# Mutating a minibinder against an EF-hand domain-containing protein from Chitinophagaceae

The binder covered a surface where leucines, a methionine and a tyrosine lay among polar and charged side chains, drawn from helices, strands and loops. The target was an EF-hand domain-containing protein from Chitinophagaceae, possibly a single domain of it.

Target sequence: MVTLTNRHLIITKNIIEKLFAGAAQVNWVYYANKKTILIASQHDDLFKSLHKTNMSMLKFKNSNGDRSISIEELLIDNNMDHTDRELPFTADEQMKILSINIA

The starting binder had 81 residues and met the target through its third and fourth helices and its C-terminal tail.

Starting binder: MSKNEILEEYLKKIKKIDDPKERVEILIEFLKELRKKSNISDKEYKRFLKLIEKAAKNNASKAQIIRIMEEIFIIIEMLEN

Backbone model:
């Protein structure tokens, strides 16, 4: 599950383990035309080279192993809805890319 | 033919090819076919060609060529209106 909570993306443990196992940081990019955030491990050099990424720490959120990423600057810079909500997502386990719709 | 059908067809072609130079040629053909179905700029097209040329110079494996094909597809999808 992926949620927006207090201007952070909260990503559940099972997604983190499948896509980003062992990574302390991720690279992410926002595509405004599709209102989509793509996220890949810090170790995905091809993703980093092809997308104009931002790097963020995968912060520890809770005892359940959920992780968080601050997107406050993205929300402010794009005048986006801050409302806490569940977000539609796709976890591509083959490519190790998380795609999040933030419409 | 849809962009998704183009991706699937070219992935099948790449997987069957043993010659690294032929795989690069197929990847370039893929980019040209995908461009016909998209509104990518000359600047983006040239950037993708440079990436493919770099992969060829670095003797990219079959797996690396497949990953490049898939990443280019994602970017083109994300850049469309």
């Amino acid at each position: 599950m992926v949620t927006l909570t207090n201007r952070h993306l909260i990503i559940t443990k099972n997604i983190i383990e499948k896509l980003f196992a062992g990574a302390a940081q991720v690279n992410w990019v926002y595509y405004a035309n599709k209102k989509t955030i793509l996220i890949a491990s810090q170790h995905d050099d091809l993703f980093k080279s092809l997308h104009k990424t931002n790097m963020s720490m995968l912060k520890f959120k809770n005892s359940n192993g959920d992780r968080s990423i601050s997107i406050e600057e993205l929300l402010i810079d794009n005048n986006m809805d801050h409302t806490d909500r569940e977000l539609p997502f796709t976890a591509d386990e083959q490519m190790k890319i998380l795609s999040i719709n933030i419409a | 033919m849809s962009k998704n059908e183009i991706l699937e067809e070219y992935l099948k072609k790449i997987k069957k090819i043993d010659d690294p130079k032929e795989r690069v040629e197929i990847l370039i053909e893929f980019l040209k076919e995908l461009r016909k179905k998209s509104n990518i700029s000359d600047k983006e097209y040239k950037r993708f060609l440079k990436l493919i040329e770099k992969a060829a110079k670095n003797n990219a494996s079959k797996a690396q060529i497949i990953r490049i094909m898939e990443e280019i597809f994602i970017i083109i999808e994300m850049l469309e209106n």

All structures and binding effects here were computed, and none was measured. Each variant was compared with its parent, the leading design at that point.

## 1. Asn81→Gln

The binder's terminal Asn81 hydrogen-bonded to target Asn33. Following the mutation, the target was predicted to be bound about as well as by the parent. The longer glutamine only grazed Asn33, suggesting that the hydrogen bond contributed little. Asn81 stayed.

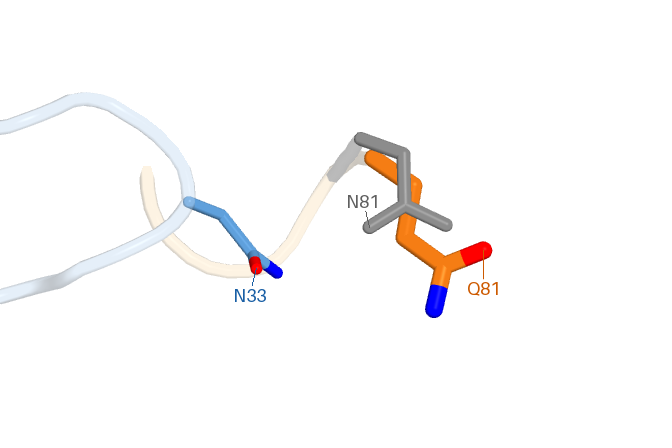
Asn81→Gln beside target Asn33, with the old side chain gray, the new one orange and target residues blue. The close-ups each come from a single predicted structure, whose polar contacts are dashed; the text goes by what most predictions agree on, which may be fewer bonds.

## 2. Glu80→Ala

Glu80, in the binder's tail, brushed target Asn33 and Lys34. The alanine variant matched the parent in predicted binding and was not kept. Alanine made the same light contacts, though binder Asn81 lost its hydrogen bond. The carboxylate seemed dispensable.

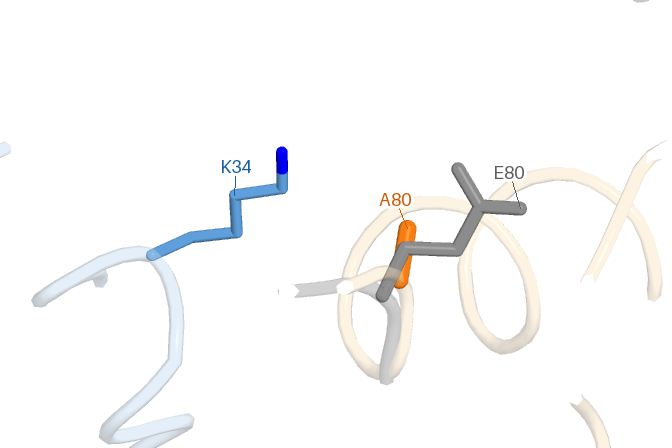
Glu80→Ala near target Lys34.

## 3. Leu79→Gln

Leu79, ending helix 4, lay against target Tyr31 and made a backbone hydrogen bond to target Asn33. With glutamine, the modelled association seemed to hold. Both contacts survived, so a neutral polar side chain could apparently serve here. The parent was unchanged.

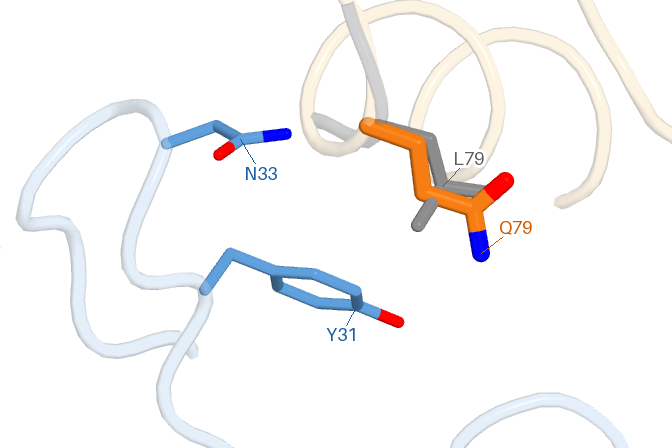
Leu79→Gln with target Tyr31 and Asn33.

## 4. Glu71→Val

Glu71, in helix 4, rested against target Leu46, Leu50 and Met95 and hydrogen-bonded to His51, but sat near the target's similarly charged Asp44. The binder bearing valine underperformed the parent by a wide margin in the prediction, and was discarded. It could not be reliably placed on the target, so no contacts explain the loss. A β-branched side chain may have fitted this helical position poorly.

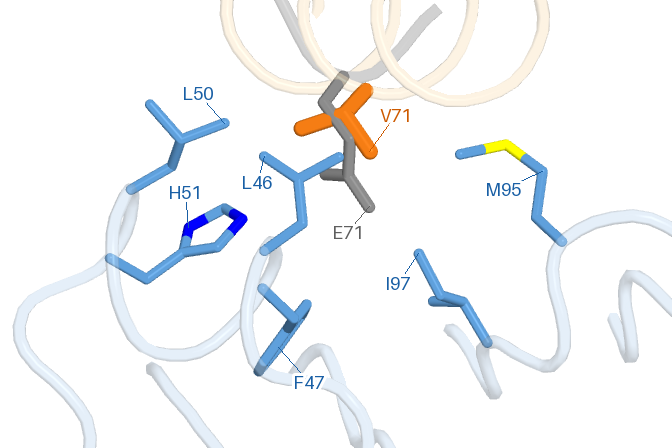
Glu71→Val among target Leu46, Phe47, Leu50, His51, Met95 and Ile97.

## 5. Glu80→Phe

This mutation put an aromatic ring in place of the glutamate that skimmed target Asn33 and Lys34. Predicted binding went down, and the parent stood. Phenylalanine found no lasting partner, and binder Asn81 lost its hydrogen bond. Alanine had lost that bond harmlessly, so the exposed ring was the likelier culprit.

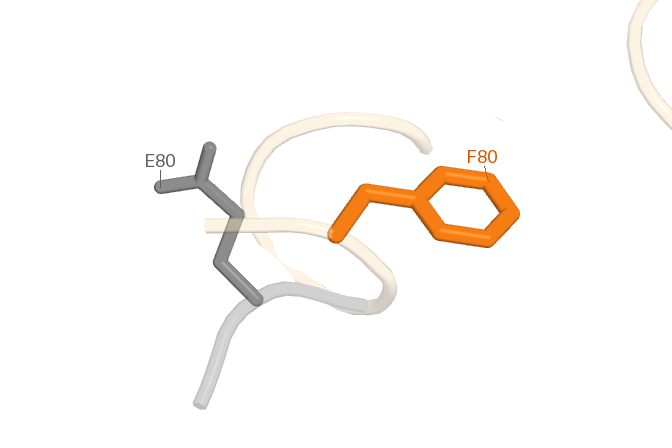
Glu80→Phe, with no target residue close enough to draw.

## 6. Glu71→Gly

Glycine removed the side chain that reached target Leu46, Leu50, His51 and Met95 and carried a negative charge near Asp44. The variant gained predicted affinity and became the parent. Gly71 only brushed Leu50 and Met95. Charge relief alone could not account for this, since valine was also neutral; probably the helix also settled better with nothing protruding here.

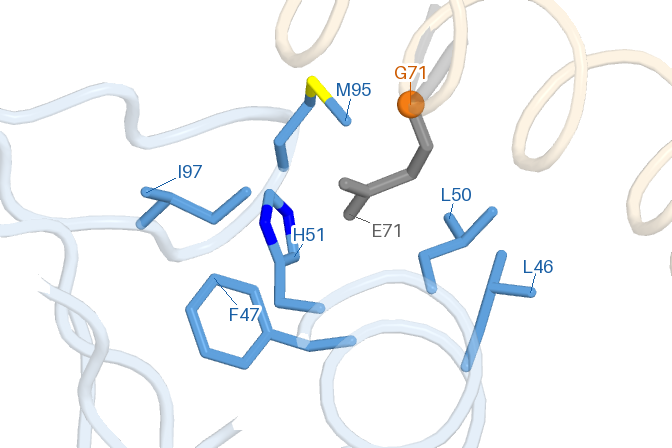
Glu71→Gly facing target Leu46, Phe47, Leu50, His51, Met95 and Ile97.

## 7. Leu51→Val

Binder Leu51, in helix 3, leaned on target Ser49 and Leu50. Following the change to valine, the target was predicted to be bound better than by the parent, and the mutation was carried forward. Valine kept both contacts. Binder Phe48 now reached target Leu50, while binder Arg67 left target Leu46. The shorter side chain may have let helix 3 seat more snugly.

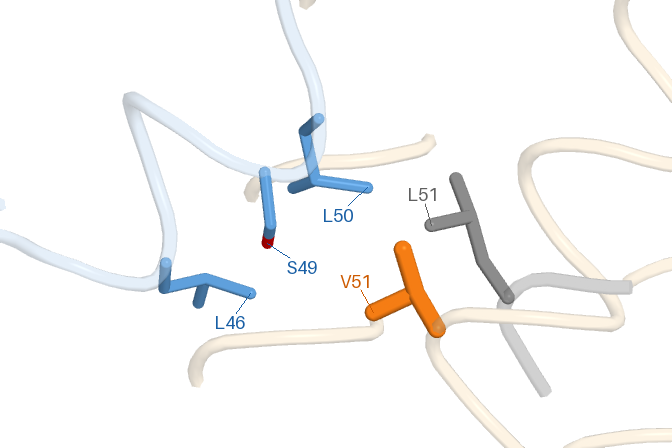
Leu51→Val with target Leu46, Ser49 and Leu50.

## 8. Phe48→Leu

Phe48, in helix 3, had just come into contact with target Leu50. Against the leucine variant, the parent remained the better predicted binder. Leu48 made no persistent contact. Binder Val51 and Met78 lost target Ser49 and Leu38, respectively, although Arg67 regained target Leu46. The ring's reach was apparently needed, and Phe48 stayed.

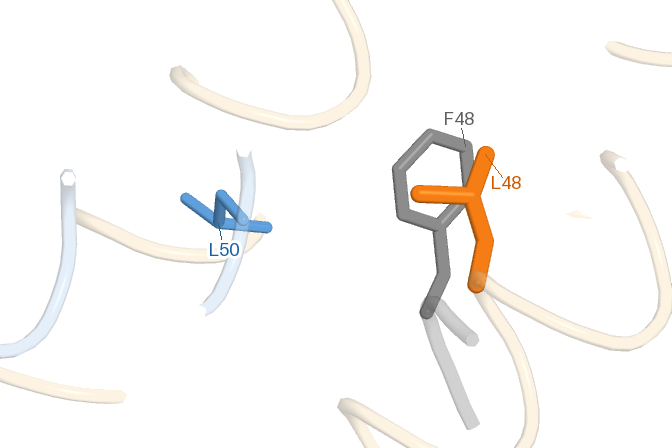
Phe48→Leu near target Leu50.

## 9. Glu80→Tyr

Tyrosine replaced the tail glutamate at the fringe of target Asn33 and Lys34. With it, the modelled association seemed to deteriorate sharply, and it was dropped. Tyr80 had no stable contact, binder Val51 lost target Ser49, and the Asn81 hydrogen bond disappeared. As with phenylalanine, an unpartnered ring seemed unwelcome, though the contacts hardly explain the size of the loss.

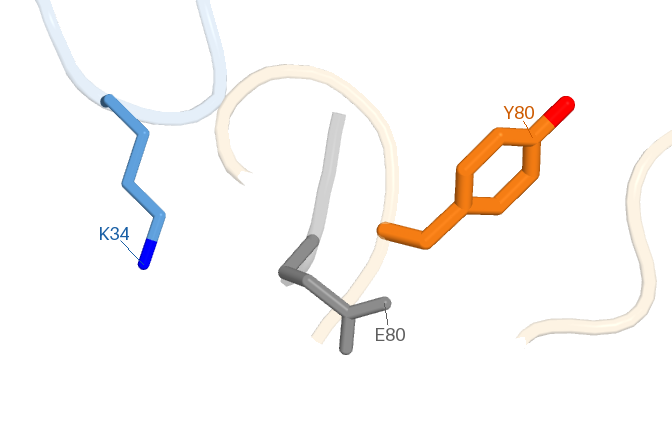
Glu80→Tyr near target Lys34.

## 10. Arg67→Met

Arg67, in helix 4, formed a salt bridge with target Asp44. The binder bearing methionine was predicted to perform like the parent, which was retained. Met67 lay against target Met95 instead, so a flexible hydrophobic contact may have compensated for the ion pair.

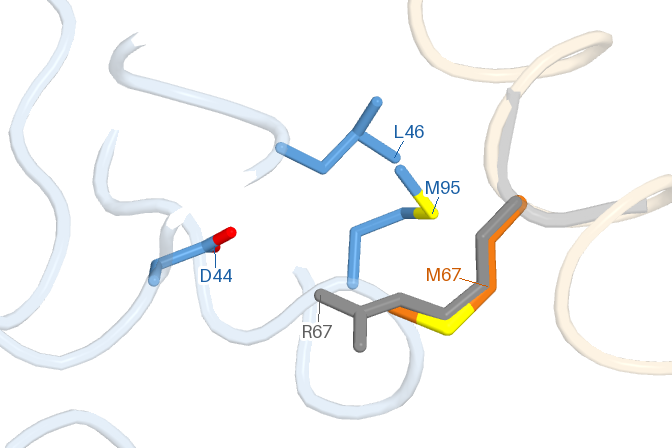
Arg67→Met with target Asp44, Leu46 and Met95.

## 11. Ile75→Leu

Ile75, in helix 4, sat against target Leu50 and His51. Leucine left predicted binding flat and was not adopted. It added target Tyr31, while binder Arg67 reached target Leu46, binder Glu70 hydrogen-bonded to target Gln94, and Asn81 lost its bond. Either aliphatic shape seemed adequate, and the extra contacts brought no evident benefit.

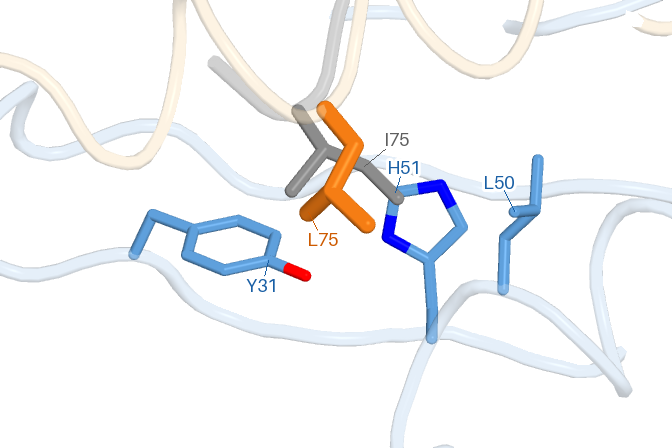
Ile75→Leu with target Tyr31, Leu50 and His51.

## 12. Leu79→Arg

Arginine replaced the leucine that touched target Tyr31 and bonded through its backbone to Asn33. The variant lost predicted affinity and was set aside. Both contacts persisted, so they do not explain the result. Since glutamine was tolerated, the trouble may have been arginine's length, or its positive charge in the neighborhood of target Lys34.

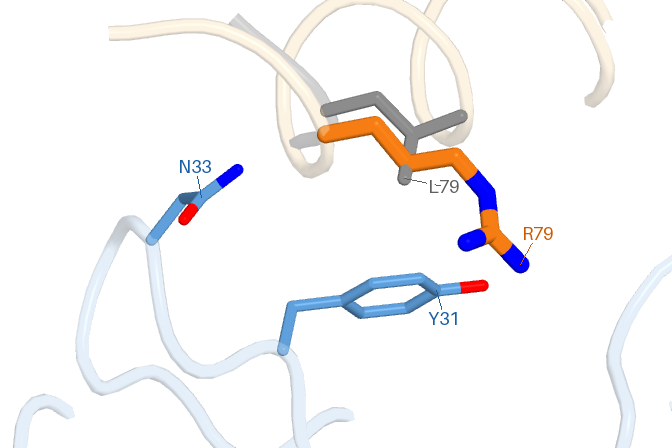
Leu79→Arg with target Tyr31 and Asn33.

## 13. Ile74→Val

Ile74, in helix 4, lightly touched target Leu38, Met95 and Ile97. Following this shortening, the target was expected to be bound less well than by the parent. Valine grazed only Leu38, and binder Glu70 lost target Met95. Even loose contact with this hydrophobic patch seemed to matter, and Ile74 was retained.

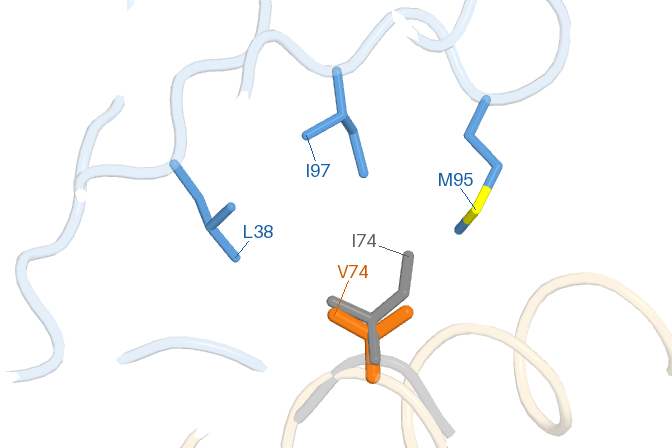
Ile74→Val facing target Leu38, Met95 and Ile97.

## 14. Gly71→Trp

Tryptophan went into the space where Gly71 just skimmed target Leu50 and Met95. The parent was the better predicted binder and kept its place. Yet the indole contacted target Leu38, Leu46, Phe47, Leu50, His51, Met95 and Ile97. Binder Arg67 and Ile75 gained target Leu46 and Tyr31, respectively, while Glu70 lost Met95. Glutamate, valine and tryptophan had all fared worse than glycine, suggesting that the site favored close approach over filling.

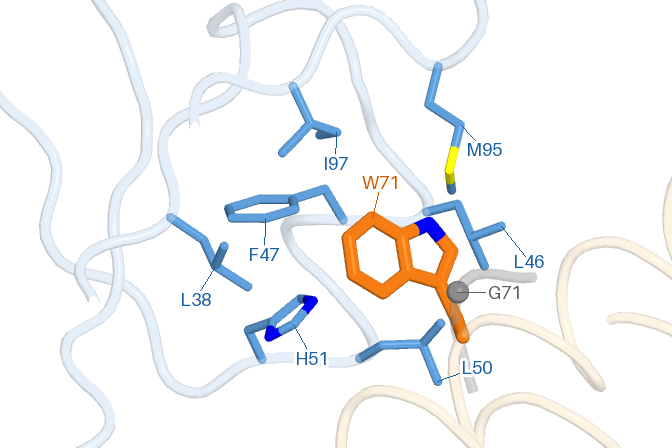
Gly71→Trp among target Leu38, Leu46, Phe47, Leu50, His51, Met95 and Ile97.

## 15. Lys43→Glu

Lys43, in helix 3, lay near another positive charge, target Lys52. With glutamate, the modelled association seemed to improve, and this variant became the parent. Glu43 formed no lasting contact, though binder Ile75 gained target Tyr31. The benefit probably came from removing repulsion, as no salt bridge appeared.

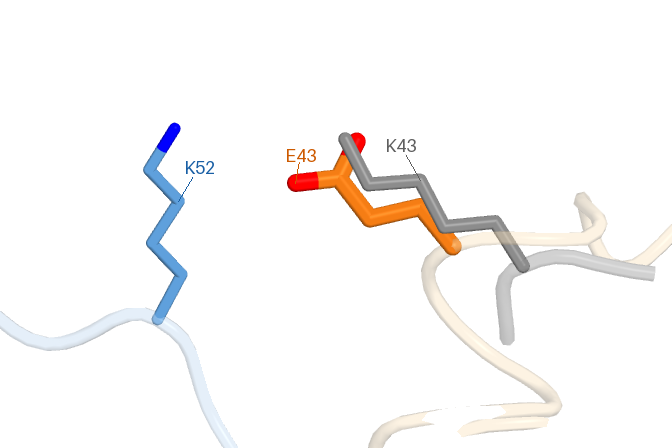
Lys43→Glu near target Lys52.

## 16. Arg67→Phe

In this parent, Arg67 lay along target Leu46 and Met95. The binder bearing phenylalanine fell far below the parent in predicted binding and was rejected. The ring retained only Leu46, and binder Ile75 lost target Tyr31, although binder Arg47 hydrogen-bonded to the target's Leu50 backbone. Given that methionine had been tolerated, the position probably needed flexibility more than charge.

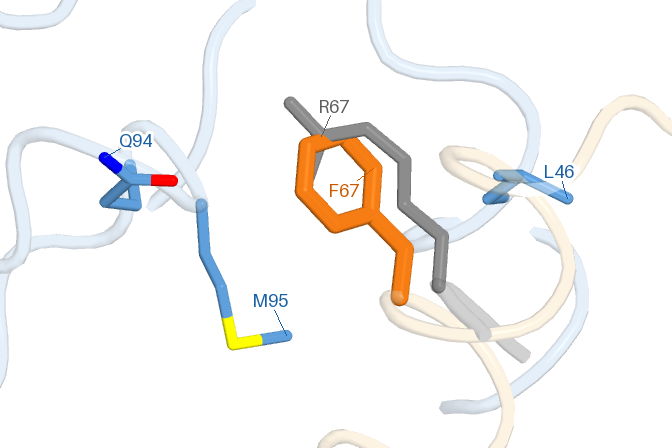
Arg67→Phe with target Leu46, Gln94 and Met95.

## 17. Lys16→Gly

Lys16, in helix 1, made no sustained contact with the target. Glycine left predicted binding level with the parent and was not kept. It made no contact either, as suited a position outside the interface. Binder Arg47 came against target Lys52, without apparent effect.

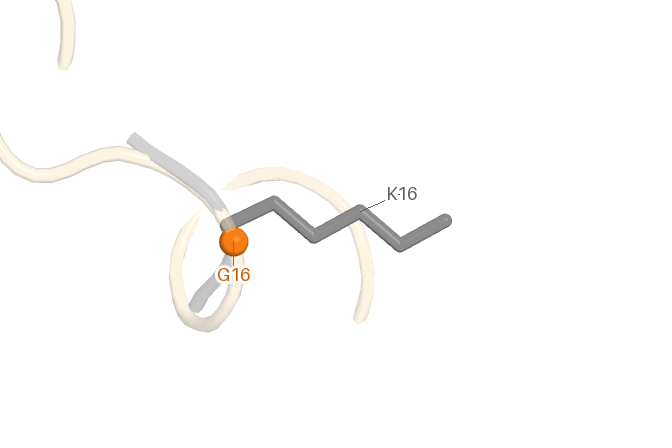
Lys16→Gly, with no target residue near enough to show.

## 18. Lys12→Glu

Lys12, also in helix 1, had no regular partner on the target. The glutamate variant kept its predicted affinity, leaving the parent in place. Glu12 stayed clear of the target, and binder Arg47 again met target Lys52. The gain at position 43 therefore looked local, rather than an effect of net charge.

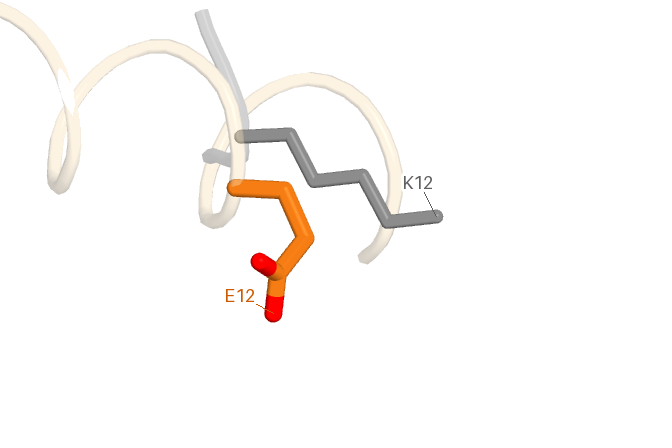
Lys12→Glu, with no target residue within drawing range.

## 19. Glu80→Ser

Serine replaced the glutamate that brushed target Asn33 and Lys34. Following the mutation, the target was predicted to be bound much as by the parent, so Glu80 stayed. Like alanine, serine preserved the light contacts while binder Asn81 lost its hydrogen bond. Small side chains seemed acceptable here.

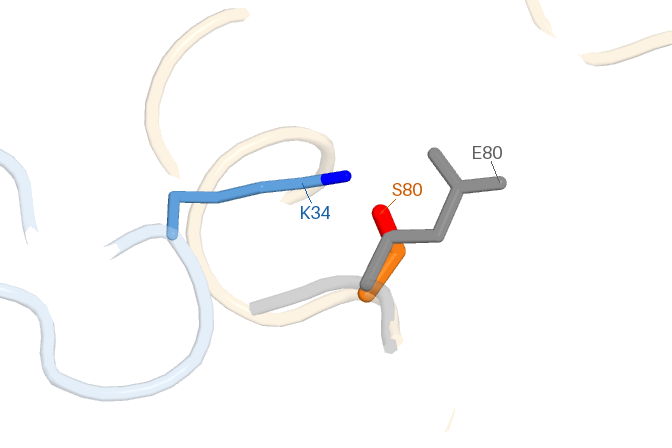
Glu80→Ser near target Lys34.

## What this target wants from a binder

The best design combined Glu71→Gly, Leu51→Val and Lys43→Glu. It was predicted to bind far better than the starting binder, through a confidently modelled interface.

Final binder: MSKNEILEEYLKKIKKIDDPKERVEILIEFLKELRKKSNISDEEYKRFLKVIEKAAKNNASKAQIIRIMEGIFIIIEMLEN

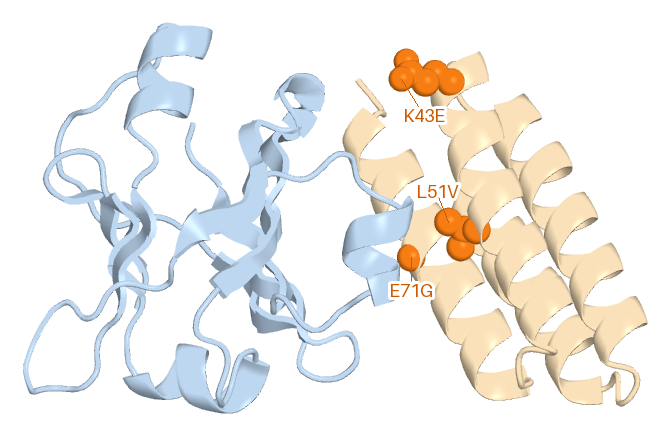
The final complex, with the target pale blue, the binder pale orange and side chains that differ from the start as orange spheres.

The predictions favored a largely hydrophobic interface. Binder Arg47, Phe48, Val51 and Ile75 gathered around target Leu50. Binder Arg67 and Ile68 covered target Leu46, while Arg67, Glu70 and Ile74 met target Met95. Binder Ile75, Met78 and Leu79 lay against target Tyr31, with Met78 extending to Lys34, Thr36 and Leu38. Of these, positions 47, 68, 70 and 78 were never varied.

On the binder, the models preferred glycine at 71, valine at 51, an aromatic ring at 48, the full reach of isoleucine at 74, and glutamate over lysine at 43. They accepted a long, flexible side chain at 67, either isoleucine or leucine at 75, leucine or glutamine at 79, and glutamate or a small residue at 80. The terminal hydrogen bond to target Asn33 appeared optional.

The predictions argued against branching or bulk at 71, rings at 67 and 80, arginine at 79, shortening at 48 or 74, and a positive charge at 43, facing target Lys52. They rewarded fit and compatible charge more than added contact.